Client: A leucine on a loop of the target meets several aromatic residues of my nanobody. The target is a carrier domain-containing protein from Pseudomonadota.

Target sequence: MDIPKELSSLLNEVLSLGGRASGFVAETPLLGSIPELDSMAVVTLITAMEERFGIVVDDDDIDGETFATFGSLAAFVQDKLGA

Starting nanobody: EVQLVESGGGVVQPGGSLRLSCAASGSLSSNSRLYWYRQAAGIERELIATIISSGNTMYVDSVKGRFTISRDNSENTMYLQMNSLRAEDTGLYYCAAYVWRGITFDEYWGQGTLVTVSS

In silico complex, binder last:
Amino acid sequence: MDIPKELSSLLNEVLSLGGRASGFVAETPLLGSIPELDSMAVVTLITAMEERFGIVVDDDDIDGETFATFGSLAAFVQDKLGA
Amino acid sequence: EVQLVESGGGVVQPGGSLRLSCAASGSLSSNSRLYWYRQAAGIERELIATIISSGNTMYVDSVKGRFTISRDNSENTMYLQMNSLRAEDTGLYYCAAYVWRGITFDEYWGQGTLVTVSS
């Protein structure tokens, strides 16, 4: 599974970015930078990530780093898959 | 409830320096992320820097090497050191805190502090 590629696809779908996430790189800022990514969108995105990657996200898993950049979100997914 | 108060704005010449402060009243969790934004007249507010309690930082390209964000967790205060200021840095500077509560977060914003870079 190509985590960054799948994550870009998911971001485009959930946030209706029209393909913009295909150009995201590890340092691309997310939360606080992308207006489509508000608190309601984060909940929807987490649900979609659980379904797409087959992971479980607990309340205690999320911190201020998780949605900071595309790279930090991808790393979060990789860590959950390795668990 | 978290309240944020910015200070340290003012008028400065090109090439000058200012240090902004953002004082938080209330509890910030260890998973909170603090942000500096700026807004020039007629332009959308833009993210410029962010910091988490662990000290991890991120800057947009336009301020890299000139601005330094820092955080004093014991004082619940964030700072922005602005060096080599340019006319395009003029604007209203806001701090914000995103406080996570499980898988959702609350946003808290300050009122802004004005920075004017002019000769």

Consultant: That is target L31, numbering each chain sequentially rather than by an antibody scheme. However believable they seem, the structures and binding effects here are computed, not measured. Each variant is built on the best design so far, the reference, and compared with it.

Client: Binder I52, in CDR2, rests against target G64 and E65. What does I52F do?

Consultant: Predicted affinity falls sharply, and no reliable binding pose emerges. The ring may be too bulky for its present surroundings.

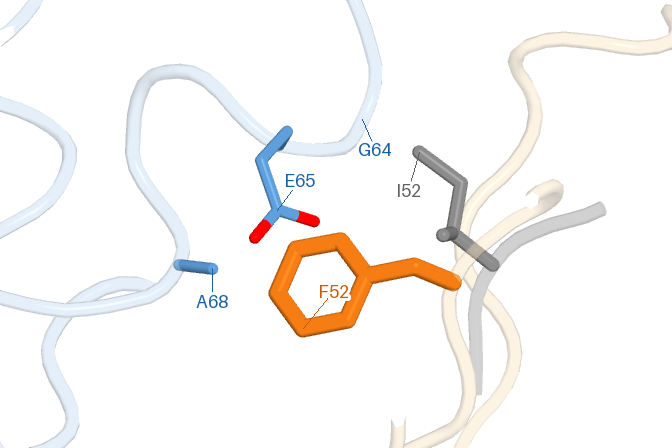
I52F overlaid on the reference pose near target G64, E65 and A68, with the old side chain gray, the new one orange and target residues blue. Throughout, dashed lines are the polar contacts of just the one model drawn; the text goes by what most predictions agree on, which may be fewer bonds.

Client: Binder Y35, in CDR1, hydrogen-bonds to the backbone of target L31. How about Y35N?

Consultant: Predicted affinity falls. The binder's placement becomes uncertain; perhaps a short, polar asparagine replaces neither tyrosine's reach nor its hydrophobic bulk.

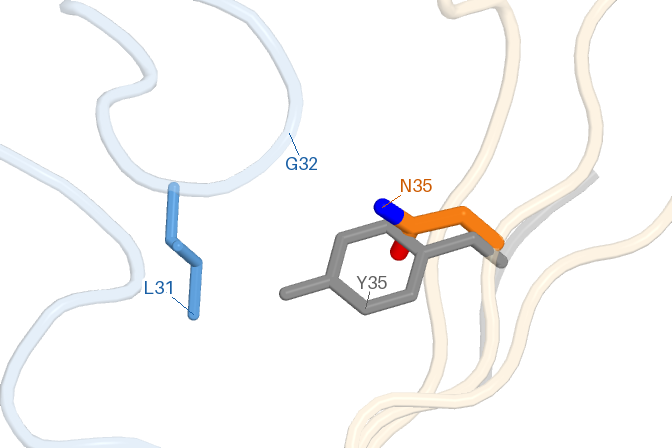
Y35N beside target L31 and G32.

Client: And I52T/G102P? Binder I52 meets target G64 and E65, while G102 in CDR3 grazes target D59 and I62.

Consultant: There is a large fall in predicted affinity, with no dependable pose. Proline could distort the loop, or threonine could weaken packing, but the pair cannot be separated.

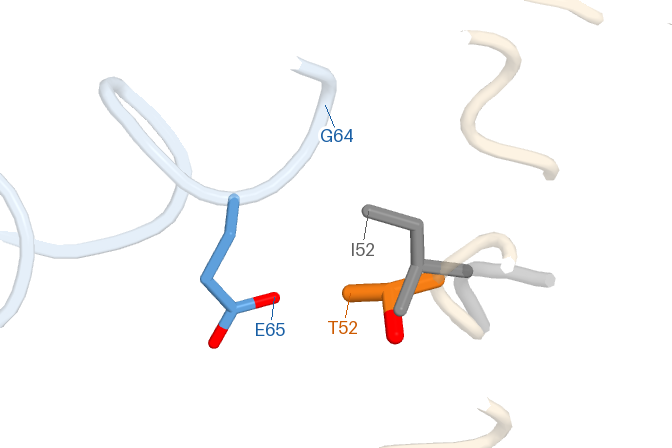
I52T overlaid on the reference pose near target G64 and E65.

Client: I52Y/M58I changes position 52 along with the CDR2 methionine lying against target P29 and T69. What happens?

Consultant: Predicted affinity drops steeply. No convincing complex forms in the prediction. A ring at 52 may again cause crowding, though losing the flexible methionine could also matter.

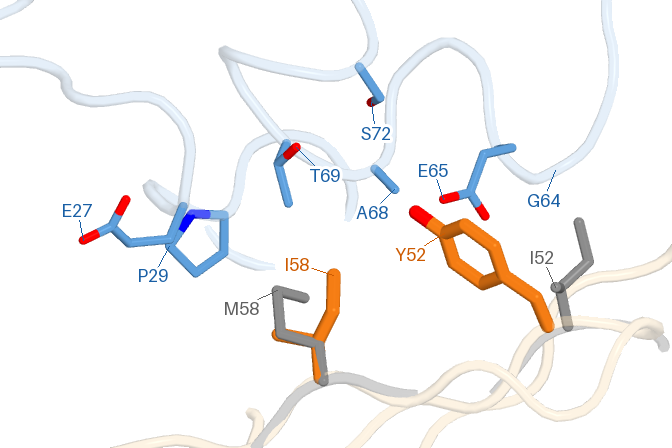
I52Y/M58I overlaid on the reference pose near target P29, G64, E65 and T69.

Client: Binder Y98, in CDR3, touches target L31 and G32. What about Y98H?

Consultant: Predicted affinity rises, making this the reference. Histidine keeps only the L31 contact. Binder L47 now meets target S33, binder W100 reaches target G64, and binder T104 hydrogen-bonds to target S39's backbone. Binder Y35 loses its hydrogen bond, and binder F105 leaves target V42. The smaller ring plausibly lets the interface settle differently.

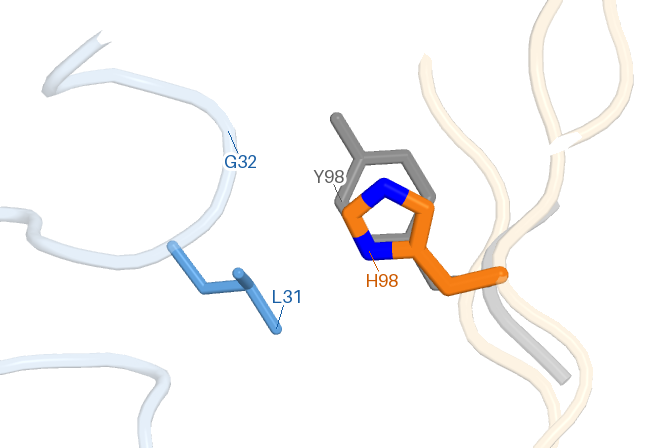
Y98H beside target L31 and G32.

Client: With H98 in place, binder I52 touches target E65. How does I52F fare here?

Consultant: It brings a steep fall in predicted affinity and no trustworthy pose. Apparently the swap at 98 does not make room for this ring.

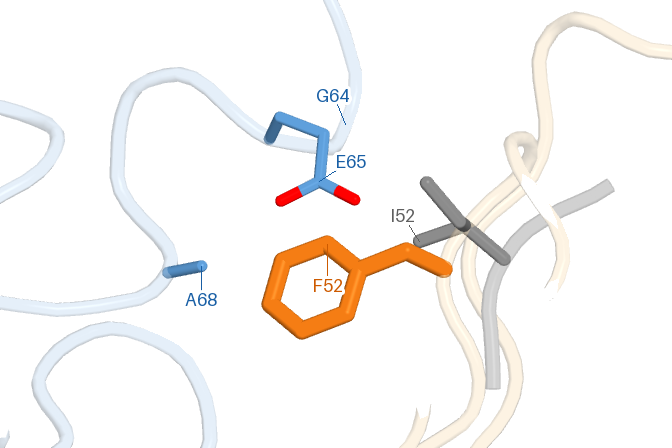
I52F overlaid on the reference pose beside target G64, E65 and A68.

Client: Binder N31, in CDR1, leans on target D63 and shares a backbone-to-backbone hydrogen bond with target G64. What of N31Y?

Consultant: Predicted affinity falls a long way. The binder cannot be placed reliably, so I can only infer that the large ring hinders the close approach of the backbones.

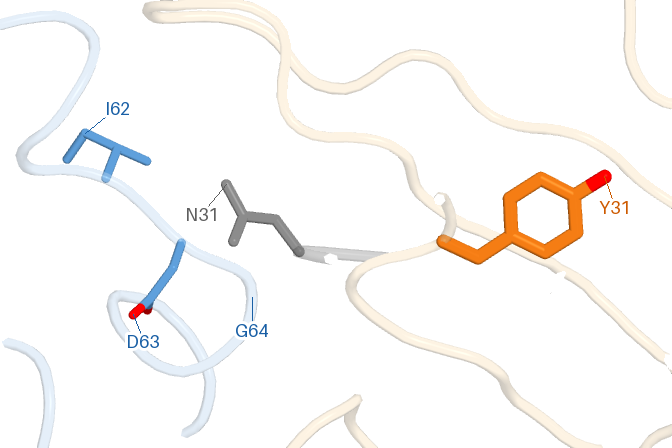
N31Y overlaid on the reference pose near target I62, D63 and G64.

Client: What about R33A/Y35I in CDR1? Binder R33 hydrogen-bonds to target G64's backbone and touches A68; binder Y35 now rests on target G32.

Consultant: Predicted affinity rises, and both swaps enter the reference. A33 only brushes G64, and I35 has no steady target contact. However, binder N31 gains a hydrogen bond to target I62's backbone, and framework L47 meets target G32. Trimming two large side chains may let their neighbours fit better, though neither swap can take the credit alone.

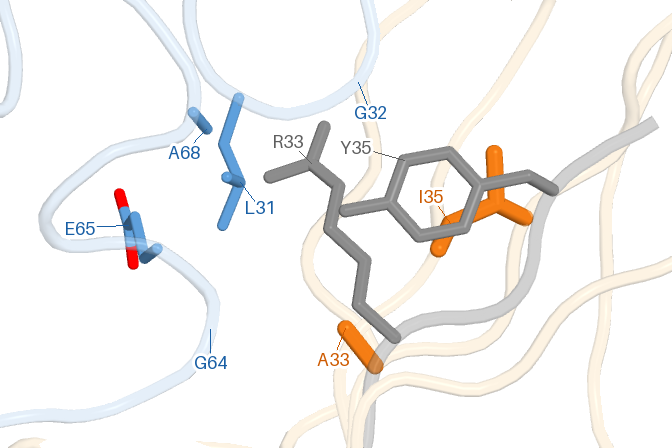
R33A/Y35I near target L31, G32, G64 and A68.

Client: Binder W100, in CDR3, sits among target L31, V42, I62, D63, G64 and F67. What does W100K do?

Consultant: Predicted affinity plunges, leaving no credible pose. Despite the acidic residues nearby, a slender, charged lysine probably cannot replace a broad ring in this largely hydrophobic patch.

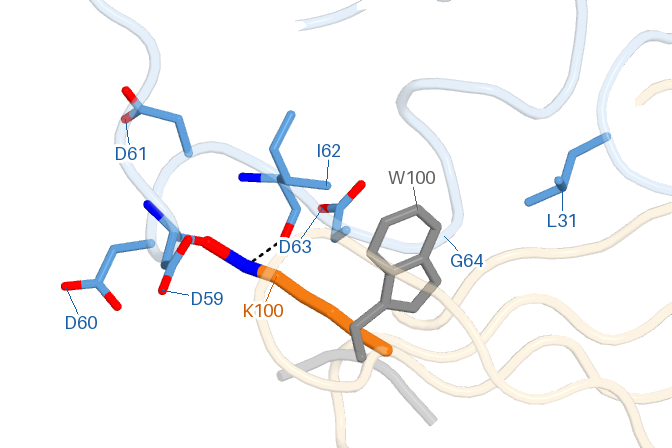
W100K near target L31, I62, D63 and G64.

Client: Binder H98 touches target L31. And H98F?

Consultant: Predicted affinity holds about level, so histidine stays. Phenylalanine adds target G32, while target G64 gains a backbone hydrogen bond from binder N31 and loses contact with binder W100. These changes may cancel.

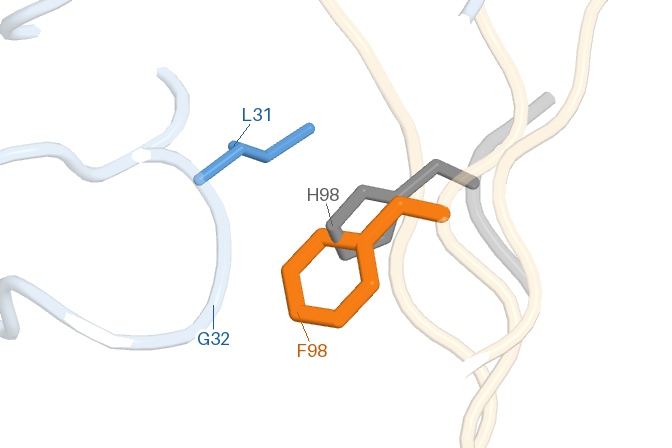
H98F beside target L31 and G32.

Client: Binder I103, in CDR3, lies against V43 and I46 on a target helix. How about I103L?

Consultant: There is little change in predicted affinity, and the reference stands. Leucine keeps I46 and exchanges V43 for target D59, seemingly an even trade between similar side chains.

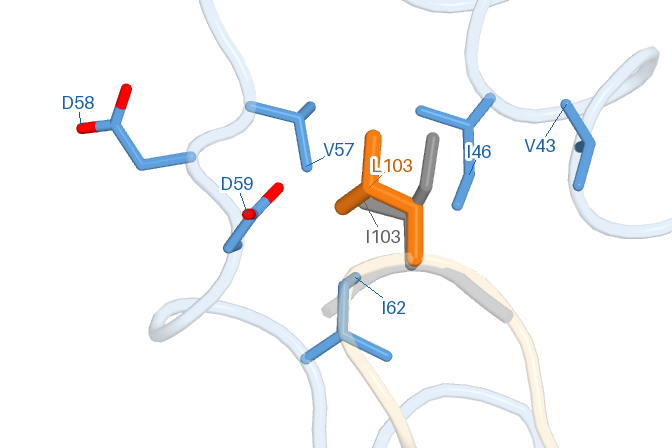
I103L near target V43, I46 and D59.

Client: Binder G102 skims target D59 and I62. What comes of G102N?

Consultant: Predicted affinity falls. Asparagine does settle against D59, so contacts alone don't explain it. The loop may need glycine's backbone freedom.

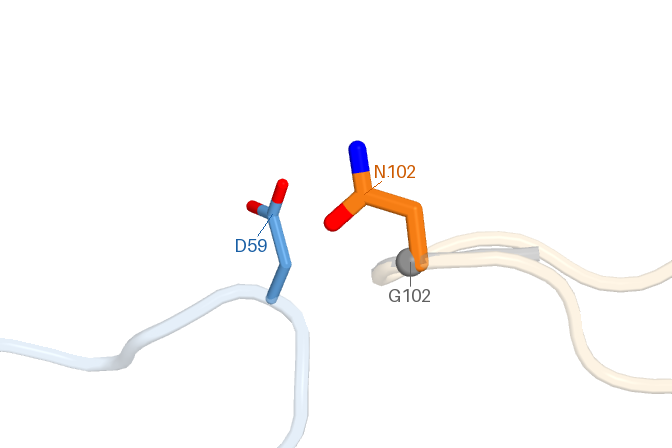
G102N beside target D59.

Client: Binder T104, in CDR3, has only glancing contact with target S39 and V43 in this reference. What about T104Y?

Consultant: Predicted affinity is essentially unchanged, so threonine remains. Tyrosine rests on V43, and binder F105's backbone hydrogen-bonds to S39, but the added contacts bring no evident benefit.

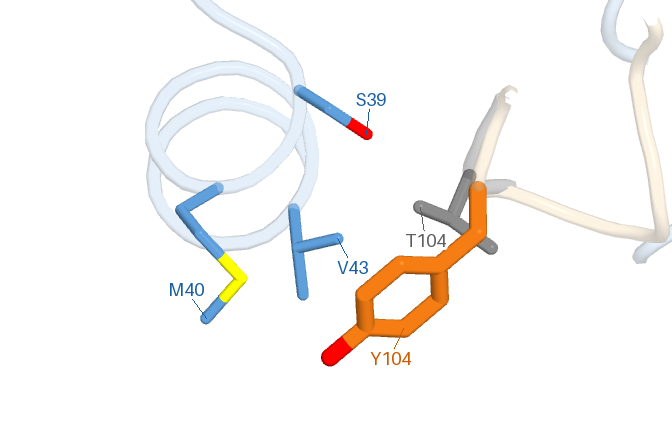
T104Y near target S39, M40 and V43.

Client: Binder I52 currently contacts target G64 and E65. What does I52F do on this reference?

Consultant: Predicted affinity rises, and F52 is carried forward. The ring covers target G64, E65 and A68. Binder S54 hydrogen-bonds to E65, binder N56 presses against it, and binder I103 reaches target I62. Only R33A/Y35I distinguishes this from the previous I52F variant, so those smaller side chains probably make room for the ring.

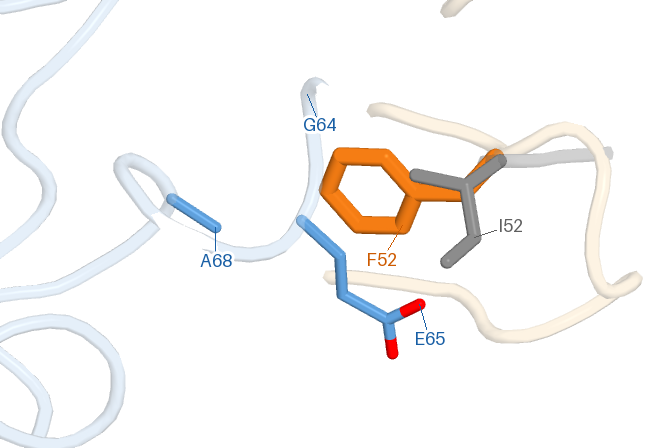
I52F beside target G64, E65 and A68.

Client: And F52T/I103M? That replaces the ring on target G64, E65 and A68, and the isoleucine on target V43, I46 and I62.

Consultant: Predicted affinity barely moves, and neither swap is kept. T52 retains G64 and E65, but the A68 contact and binder S54's hydrogen bond disappear. M103 stretches across target I46, V57, D58 and D59. A gain there might offset a loss at 52, or both swaps might be neutral.

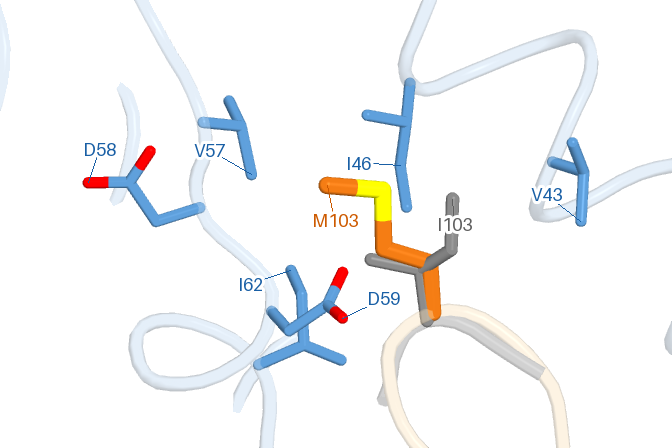
I103M near target I46, V57, D58 and D59.

Client: Binder I103 still meets target V43, I46 and I62, then. What about I103Y?

Consultant: Predicted affinity rises, giving a new reference. Tyrosine lies along target I46, V57, D58 and D59 and hydrogen-bonds to the backbones of V57 and D59. Binder T104 also touches target V43 and bonds to S39's backbone. Tyrosine likely suits this boundary, offering a ring to the hydrophobic helix face and a hydroxyl to the loop backbone.

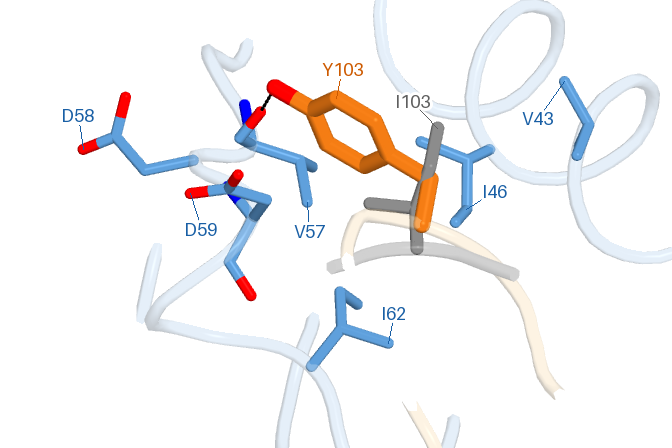
I103Y near target I46, V57, D58 and D59.

Client: Which design comes out best overall?

Consultant: The one carrying R33A/Y35I/I52F/Y98H/I103Y. Its predicted affinity is far above the start's, with moderate confidence in the modelled interface.

Its sequence: EVQLVESGGGVVQPGGSLRLSCAASGSLSSNSALIWYRQAAGIERELIATIFSSGNTMYVDSVKGRFTISRDNSENTMYLQMNSLRAEDTGLYYCAAHVWRGYTFDEYWGQGTLVTVSS

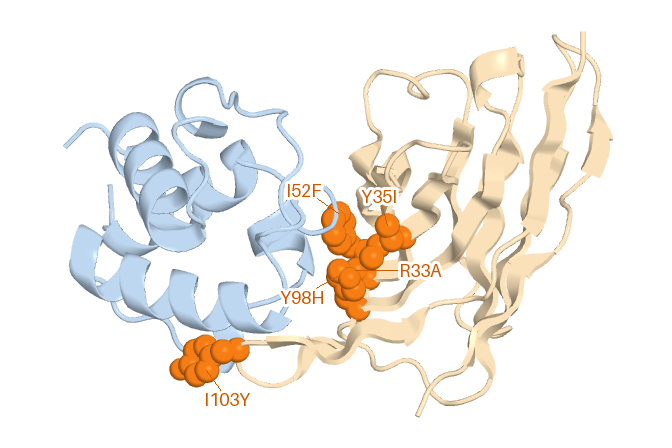
The whole final complex, with the target pale blue, the binder pale orange and side chains that differ from the start as orange spheres.

Client: So what does this target want from a binder?

Consultant: The predictions favor an aromatic CDR3: W100 in the patch formed by target L31, V42, I62 and F67, F105 beside L31, and Y103 bridging target I46 and the nearby loop backbone. At binder 98, they favor histidine over tyrosine, with phenylalanine comparable to histidine.

In CDR2, they favor F52 against target G64, E65 and A68, with polar S54 and N56 bonding to E65. That ring helps only once binder 33 and 35 have been trimmed together, so a swap must be judged with its neighbours.

They argue against a ring at binder 52 while R33 and Y35 remain, and against lysine at 100, tyrosine at 31, asparagine at 35 or giving up glycine at 102. Extra contact alone, as with tyrosine at 104, need not raise predicted affinity.